# Side-chain variants of a minibinder against a Brachybacterium WXG100 protein

A binder for this site has to cover a long, mostly helical surface where methionines and aliphatic side chains lie among lysines, glutamates and an arginine. The chemical problem is to shield the nonpolar groups from water without stranding the charges beside them. The target is a WXG100 family type VII secretion target from Brachybacterium, possibly a single domain of it, and the binder is a 77-residue miniprotein that meets it with two helices.

Target sequence: MAKKGMVPEDVDKMAGEMENKAQEIRTIYTEVKGQVDGLDWTGQDRDKYVADFEAQIGAAVQAIEGKLGETAERARQNAQAQRQASSAGA

Starting binder: SLWRKLVKAIREVLGLILSLLRQLKAAGENEALEEVKKKANELIDIFEIIAANIPDPKLRKELQDYLKETRKAVKNV

Here is the predicted structure of the unmutated complex.
């Protein structure tokens, strides 16, 4: 059965855009981390905040990249299945 | 600001994911639909951690509200 509402080329584009947004989020995070690292205060509270920020948000950004990559791969798999169904012409 | 750029990127990627969910639903790809819904919810959980770290309370609330609305939209696809 042809699957209505899916255009394989559009879904492939969405997958690529998800991967591009993952890179954009990492780039922005790196810039924000630079601002956090440059905070003009000292002491153990500052050091803990910076370390926690890097550990938590850095891990979060890495997880986002992983999840977007998995989602993009699933989207491409579905686009390819749709192409194969369409090529069969049923 | 850099924080506003980050919020914009988060909004854009969740918009892409909602668009994908709608296409999977329309195509009857129910197994893929549920799989991507799970990924979307996991991403929203992570984005909530990022939102909690936004210093500007107005921007923080803006993203937190958007994430709440987006989680509802994901559930309702």
């Amino acid at each position: 059965m042809a699957k209505k509402g899916m255009v394989p080329e559009d879904v492939d584009k969405m997958a690529g855009e998800m991967e591009n947004k993952a890179q954009e989020i990492r780039t922005i995070y790196t810039e924000v981390k630079g601002q956090v690292d440059g905070l003009d205060w000292t002491g153990q509270d500052r050091d803990k905040y910076v370390a926690d920020f890097e550990a938590q948000i850095g891990a979060a950004v890495q997880a986002i990249e992983g999840k977007l990559g998995e989602t993009a791969e699933r989207a491409r798999q579905n686009a390819q299945a749709q192409r194969q169904a369409s090529s069969a012409g049923a | 600001s850099l924080w506003r750029k980050l919020v914009k990127a988060i909004r854009e990627v969740l918009g892409l994911i909602l668009s994908l969910l709608r296409q999977l639903k329309a195509a009857g790809e129910n197994e893929a639909l549920e799989e991507v819904k799970k990924k979307a919810n996991e991403l929203i959980d992570i984005f909530e951690i990022i939102a909690a770290n936004i210093p500007d309370p107005k921007l923080r609330k803006e993203l937190q509200d958007y994430l709440k609305e987006t989680r509802k939209a994901v559930k309702n696809v």

All structures and binding effects described here are computed predictions, and none has been measured. Each trial mutates the template, meaning the best design so far, and is compared with it.

## Trial 1: L16→W

The binder with L16→W is predicted to underperform the template by a wide margin. L16, on the binder's first helix, rests against target E17 and M18. With tryptophan there, the binder cannot be placed reliably on the target. The indole may be too large for the space that leucine fills, and L16 stays.

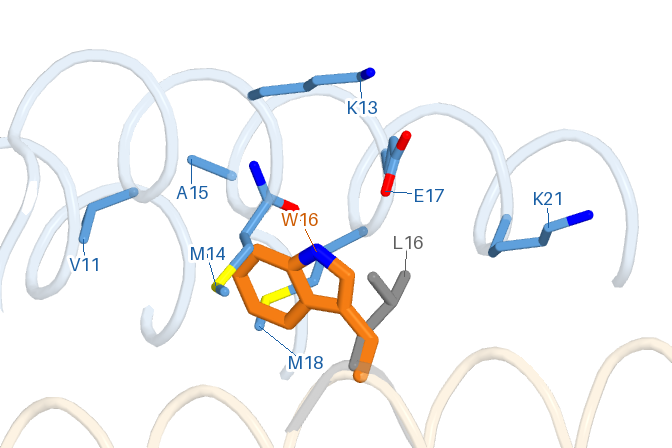
L16→W laid onto the template's pose near target M14, E17, M18 and K21, with the old side chain in gray, the new one in orange and target residues in blue. These views use one predicted model apiece and draw its polar contacts as dashes; the text counts only contacts that most of the models share.

## Trial 2: S19→E

S19→E gives a predicted hit comparable to the template. Serine and glutamate at this first-helix position both touch target M14. The added carboxylate gains no charged partner and probably stays in water, so the template keeps serine.

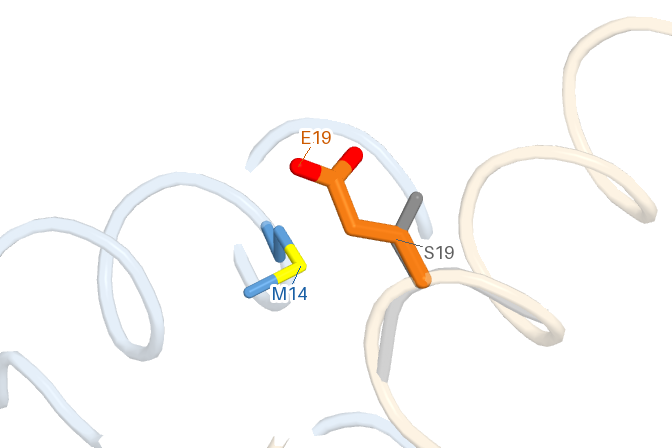
S19→E beside target M14.

## Trial 3: E35→Q

When E35→Q is introduced into the template, predicted binding declines. E35, on the binder's second helix, lies against target R74 and forms a salt bridge with it. Glutamine has nearly the same shape but no charge, and the variant has no dependable pose. This points to the charge as the useful feature, and the mutation is dropped.

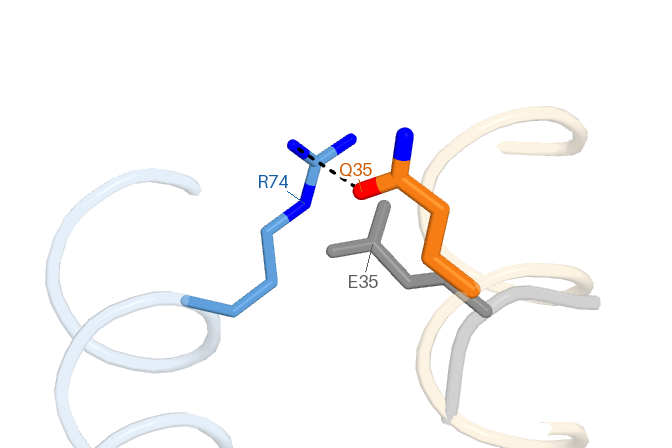
E35→Q beside target R74.

## Trial 4: L16→A

L16→A is expected to weaken binding sharply. Alanine removes most of the side chain that meets target E17 and M18, and the modelled complex becomes uncertain. Since a much smaller residue fares as poorly as a much larger one, the position appears to need a particular volume. Leucine is retained.

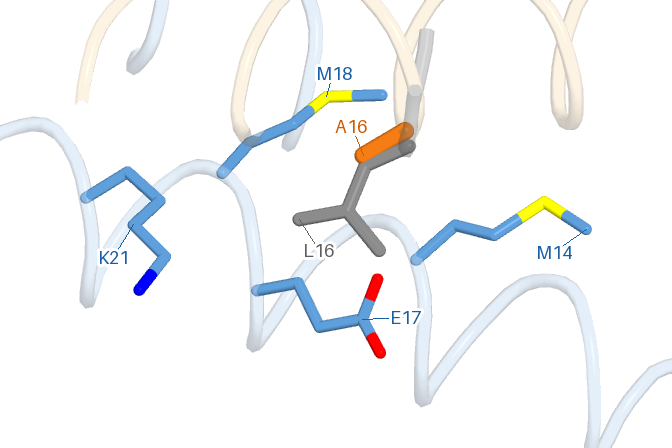
L16→A with target M14, E17, M18 and K21.

## Trial 5: L16→F

The binder with L16→F is predicted to fall far short of the template. Phenylalanine keeps a hydrophobic group where leucine meets target E17 and M18, yet no convincing binding mode results. Read with the tryptophan and alanine variants, this suggests that leucine's size and branched shape fit in a way that a flat ring or a methyl group cannot. The template is unchanged.

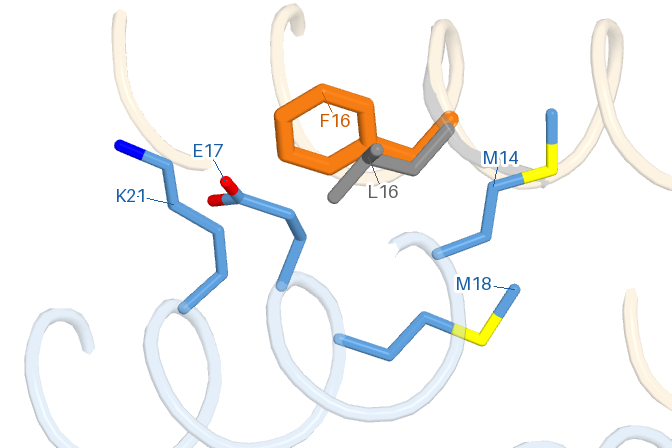
L16→F with target M14, E17, M18 and K21.

## Trial 6: E35→L

E35→L makes a far weaker predicted hit than the template. Leucine cannot replace glutamate's salt bridge to target R74, and the binder's placement is left in doubt. The loss is larger than with glutamine, perhaps because an amide can still hydrogen-bond to a guanidinium group and a hydrocarbon cannot. E35 stays.

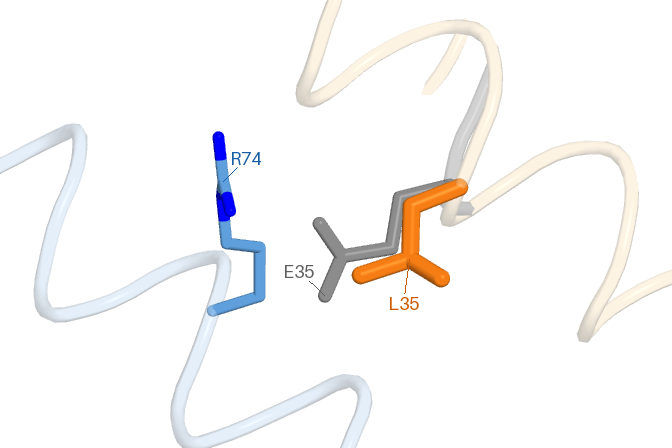
E35→L laid onto the template's pose beside target R74.

## Trial 7: K5→M

When K5→M enters the template, computed binding declines steeply. K5, early in the binder's first helix, leans on target I28 and has no salt bridge to the target. Methionine would seem a reasonable neighbor for isoleucine, but the variant yields no trustworthy pose. The contacts do not explain this result, and lysine is kept.

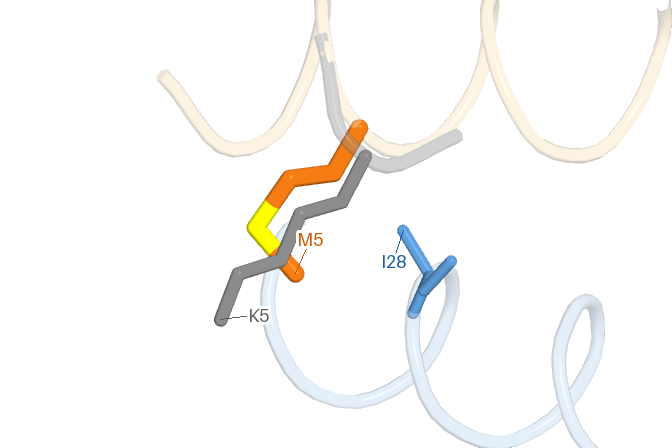
K5→M beside target I28.

## Trial 8: I50→V

I50→V is expected to leave binding about as it is. I50, on the binder's second helix, sits against target I57, whereas the shorter valine only grazes target I57, A60 and I64. Looser packing has little apparent cost, so this contact probably contributes little. The template keeps isoleucine.

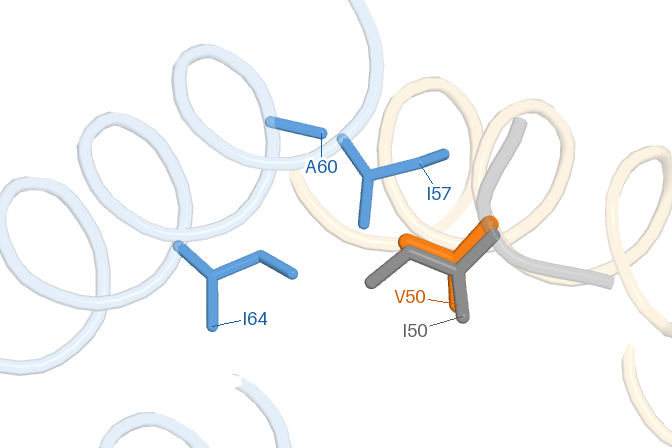
I50→V with target I57, A60 and I64.

## Trial 9: E42→Q

The binder with E42→Q is predicted to underperform the template. E42, on the binder's second helix, lies along target K67 and pairs with its charge. The neutral amide cannot form that salt bridge, and the variant does not settle into a clear pose. As at binder position 35, the negative charge seems to matter, and glutamate stays.

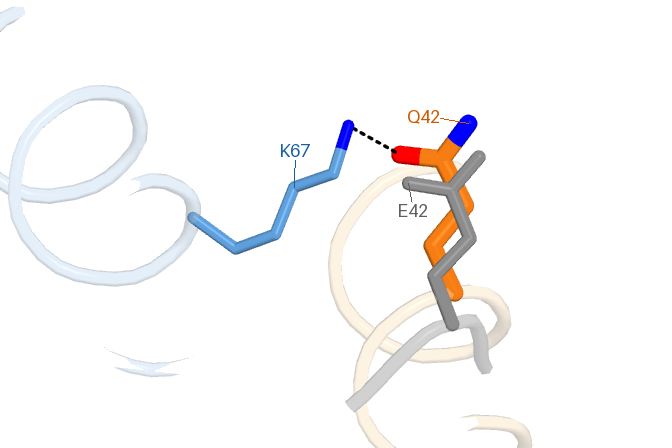
E42→Q beside target K67.

## Trial 10: K39→L

K39→L gives a stronger predicted hit than the template. K39, on the binder's second helix, touches target E70 and forms a salt bridge with it. Leucine gives up the bridge, stays against target E70 and also reaches target T71. Nonpolar packing on the carbon atoms of these residues is plausibly worth more than an ion pair made by a flexible lysine, so each salt bridge has to be judged in its own setting. L39 is carried forward.

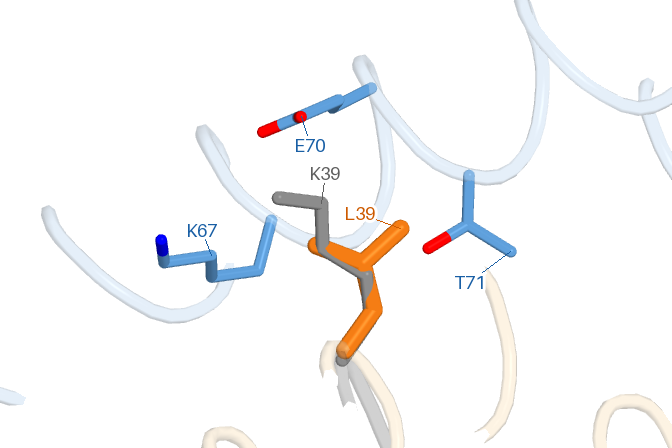
K39→L with target K67, E70 and T71.

## Trial 11: A9→V

When A9→V is added to the template, predicted binding improves. A9, on the binder's first helix, only brushes target E24, I25 and I28. Valine presses against these residues and against target K21, although binder I50 loses its contact with target I57. The extra methyl groups probably fill a gap that alanine leaves open. V9 joins L39 in the template.

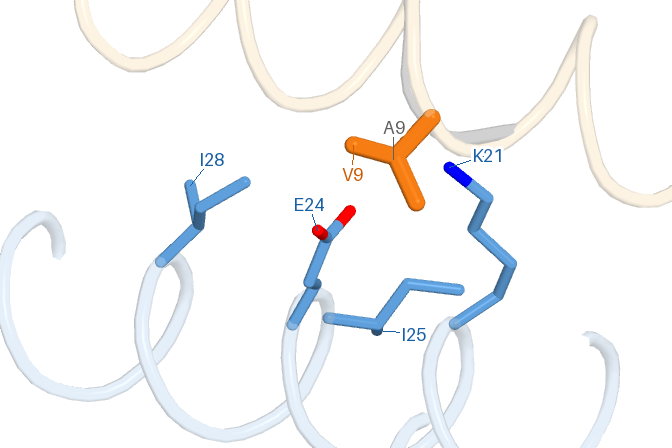
A9→V with target K21, E24, I25 and I28.

## Trial 12: E35→D

E35→D is expected to leave binding essentially unchanged. Aspartate is shorter by a methylene but keeps both the packing and the salt bridge with target R74. Set beside the glutamine and leucine variants, this supports the view that charge matters more here than length. The template continues with E35.

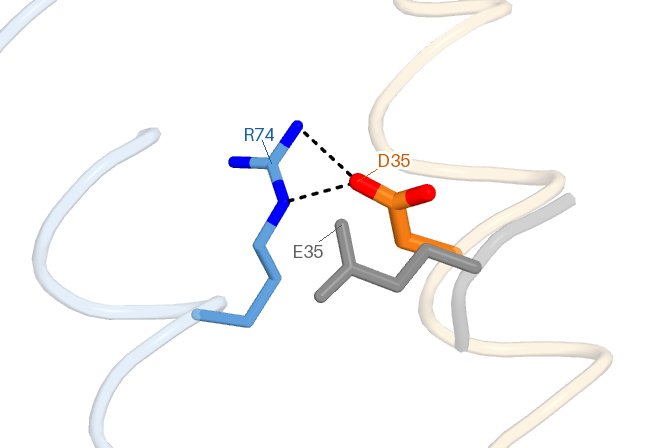
E35→D beside target R74.

## Trial 13: N53→W

The binder with N53→W is predicted to outbind the template. N53, at the far end of the binder's second helix, touches only target I57. Tryptophan keeps that contact, spreads across target Y49, D52, F53 and Q56, and forms a hydrogen bond with the last of these. The indole likely suits this partly aromatic, partly polar patch because it combines a broad nonpolar face with an NH donor. W53 is carried forward with V9 and L39.

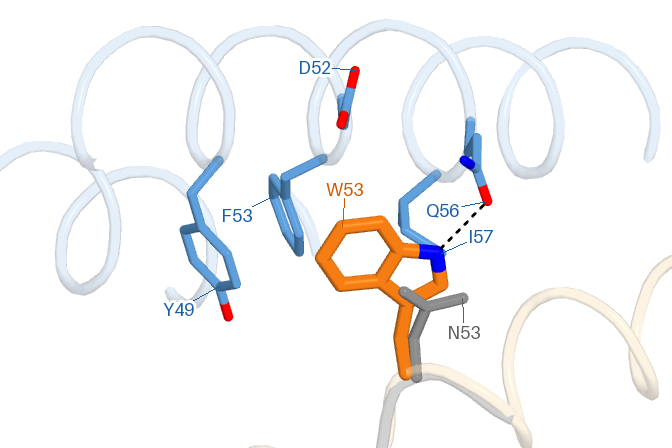
N53→W with target Y49, D52, F53, Q56 and I57.

## Trial 14: S19→M

S19→M makes a computed hit on a par with the template. Methionine meets target M14 just as serine does, while binder Q23 loses a contact that it has with target V11 in the current template. Neither a charged nor a hydrophobic replacement shifts the prediction much, which suggests a tolerant position. S19 remains.

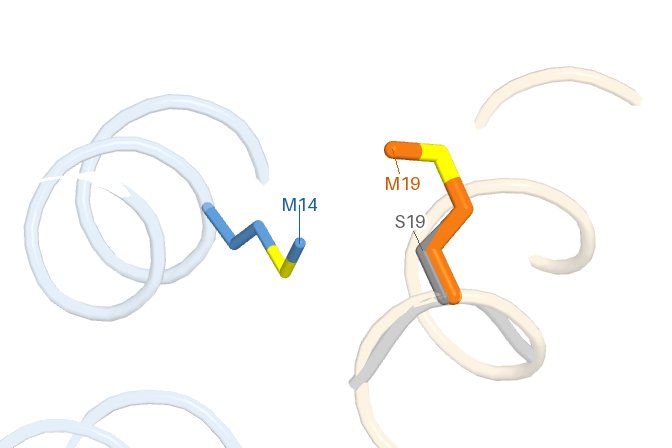
S19→M beside target M14.

## Trial 15: L43→D

When L43→D is introduced, modelled binding declines. L43, in the middle of the binder's second helix, nestles among target I64, K67 and L68, and aspartate reaches only I64. Binder E42 also stops packing against target K67, and binder Q23 loses its hydrogen bond to the backbone of target V7 and its contact with target V11.

Contacts gained between binder V9 and target I28, and between binder F47 and target I25, do not compensate. The likely cost is a short, charged group in a largely nonpolar recess. Leucine stays.

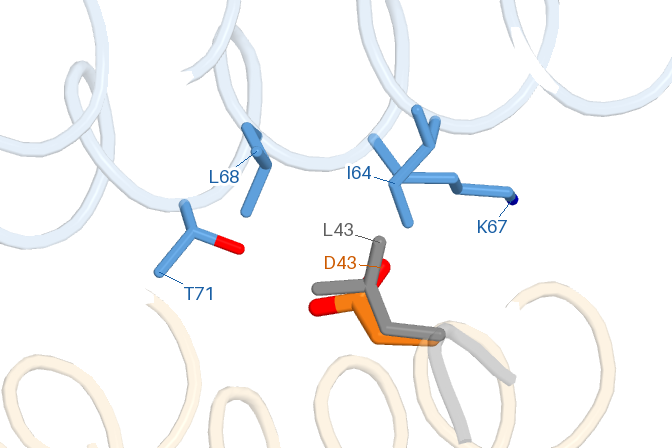
L43→D with target I64, K67, L68 and T71.

## Trial 16: A26→H

A26→H is expected to make little difference to binding. A26, late in the binder's first helix, hardly reaches G5 in a target loop. Histidine makes fuller contact with that glycine, but binder Q23 loses its hydrogen bond to the backbone of target V7 and its packing against target V11. These changes may offset each other, or each may be minor. Alanine is kept.

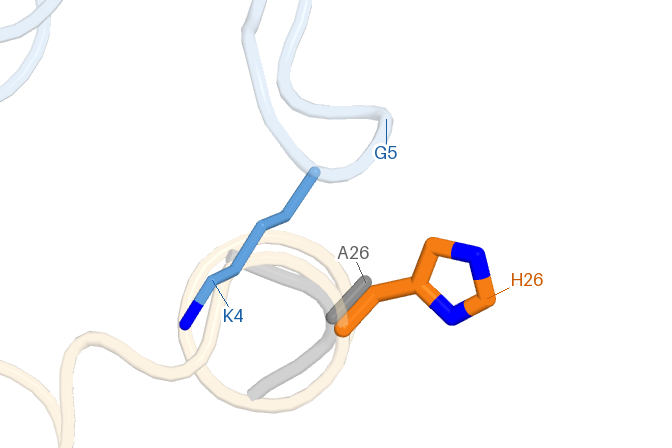
A26→H with target K4 and G5.

## Trial 17: L20→W

The binder with L20→W is predicted to underperform the template. L20, on the binder's first helix, fits against target M18 and A75. Tryptophan keeps target A75 and reaches target M14, T71 and R74, but gives up M18. Nearby, binder S19 parts from target M14, and binder Q23 loses its links to target V7 and V11. The ring may wedge this end of the helix away from the target, so touching more residues need not mean a better fit. L20 is retained.

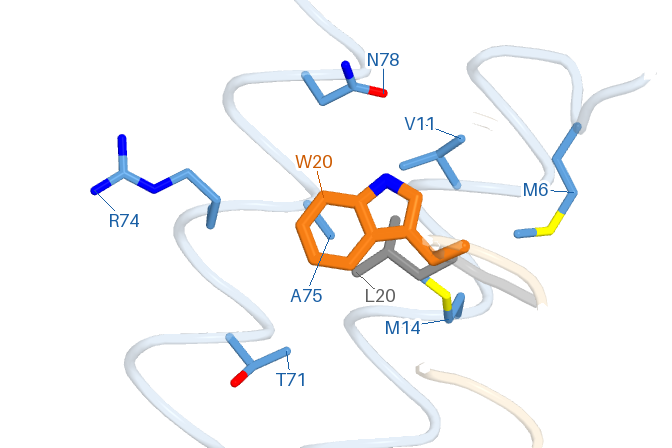
L20→W with target M14, T71, R74, A75 and their neighbors.

## Trial 18: V13→R

V13→R gives a much weaker predicted hit than the template. V13, on the binder's first helix, is tucked against target K21 and L68, and the arginine variant has no well-defined pose. A long, positive side chain probably crowds this space and repels the target lysine, though the trial does not separate size from charge. Valine stays.

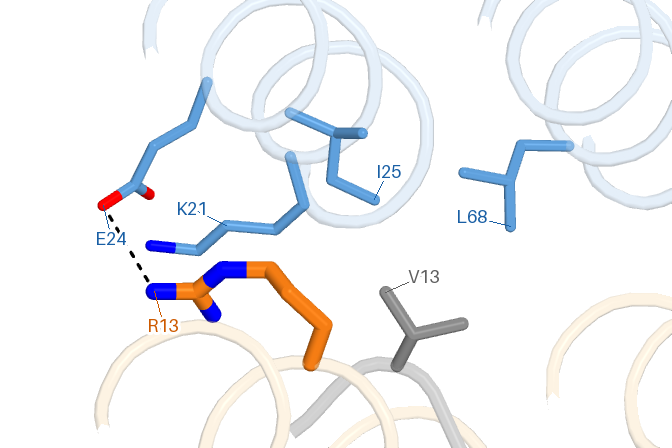
V13→R with target K21, E24, I25 and L68.

## A9→V + K39→L + N53→W

The best design in the series carries A9→V + K39→L + N53→W. It is predicted to bind far better than the starting binder, and its interface is modelled with confidence.

Final binder: SLWRKLVKVIREVLGLILSLLRQLKAAGENEALEEVKKLANELIDIFEIIAAWIPDPKLRKELQDYLKETRKAVKNV

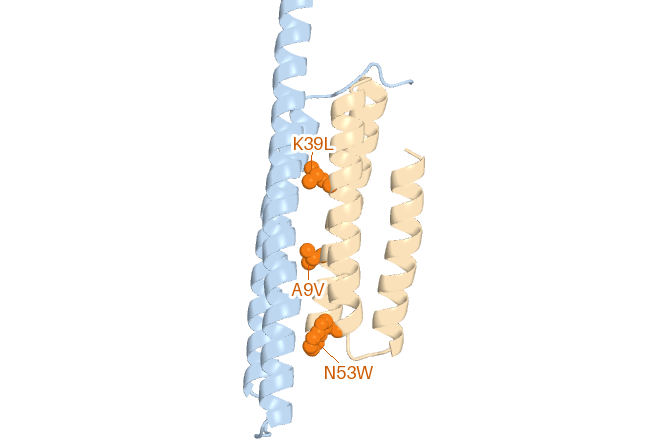
The whole final complex, with the target in pale blue, the binder in pale orange and the side chains of A9→V + K39→L + N53→W as orange spheres.

## What this target wants from a binder

Along the binder's first helix, the predictions favor closely fitted aliphatic side chains. Valines at 9 and 13 meet the surface around target K21, I25 and L68, and leucines at 16 and 20 meet the surface around target M14, M18 and A75. Lysine is favored over methionine at binder position 5, for reasons that remain unclear.

On the second helix, they favor leucine at 39 against target E70 and T71, leucine at 43 against target I64, K67 and L68, and tryptophan at 53 on the patch around target Y49, F53 and Q56. They also favor acids opposite the target's basic residues here: glutamate or aspartate at 35 for R74, and glutamate at 42 for K67.

Binder positions 19, 26 and 50 tolerate the mutations tried, with no predicted gain. The predictions argue against aromatic rings at 16, tryptophan at 20, alanine at 9 or 16, arginine at 13, aspartate at 43, and removing the negative charge at 35 or 42.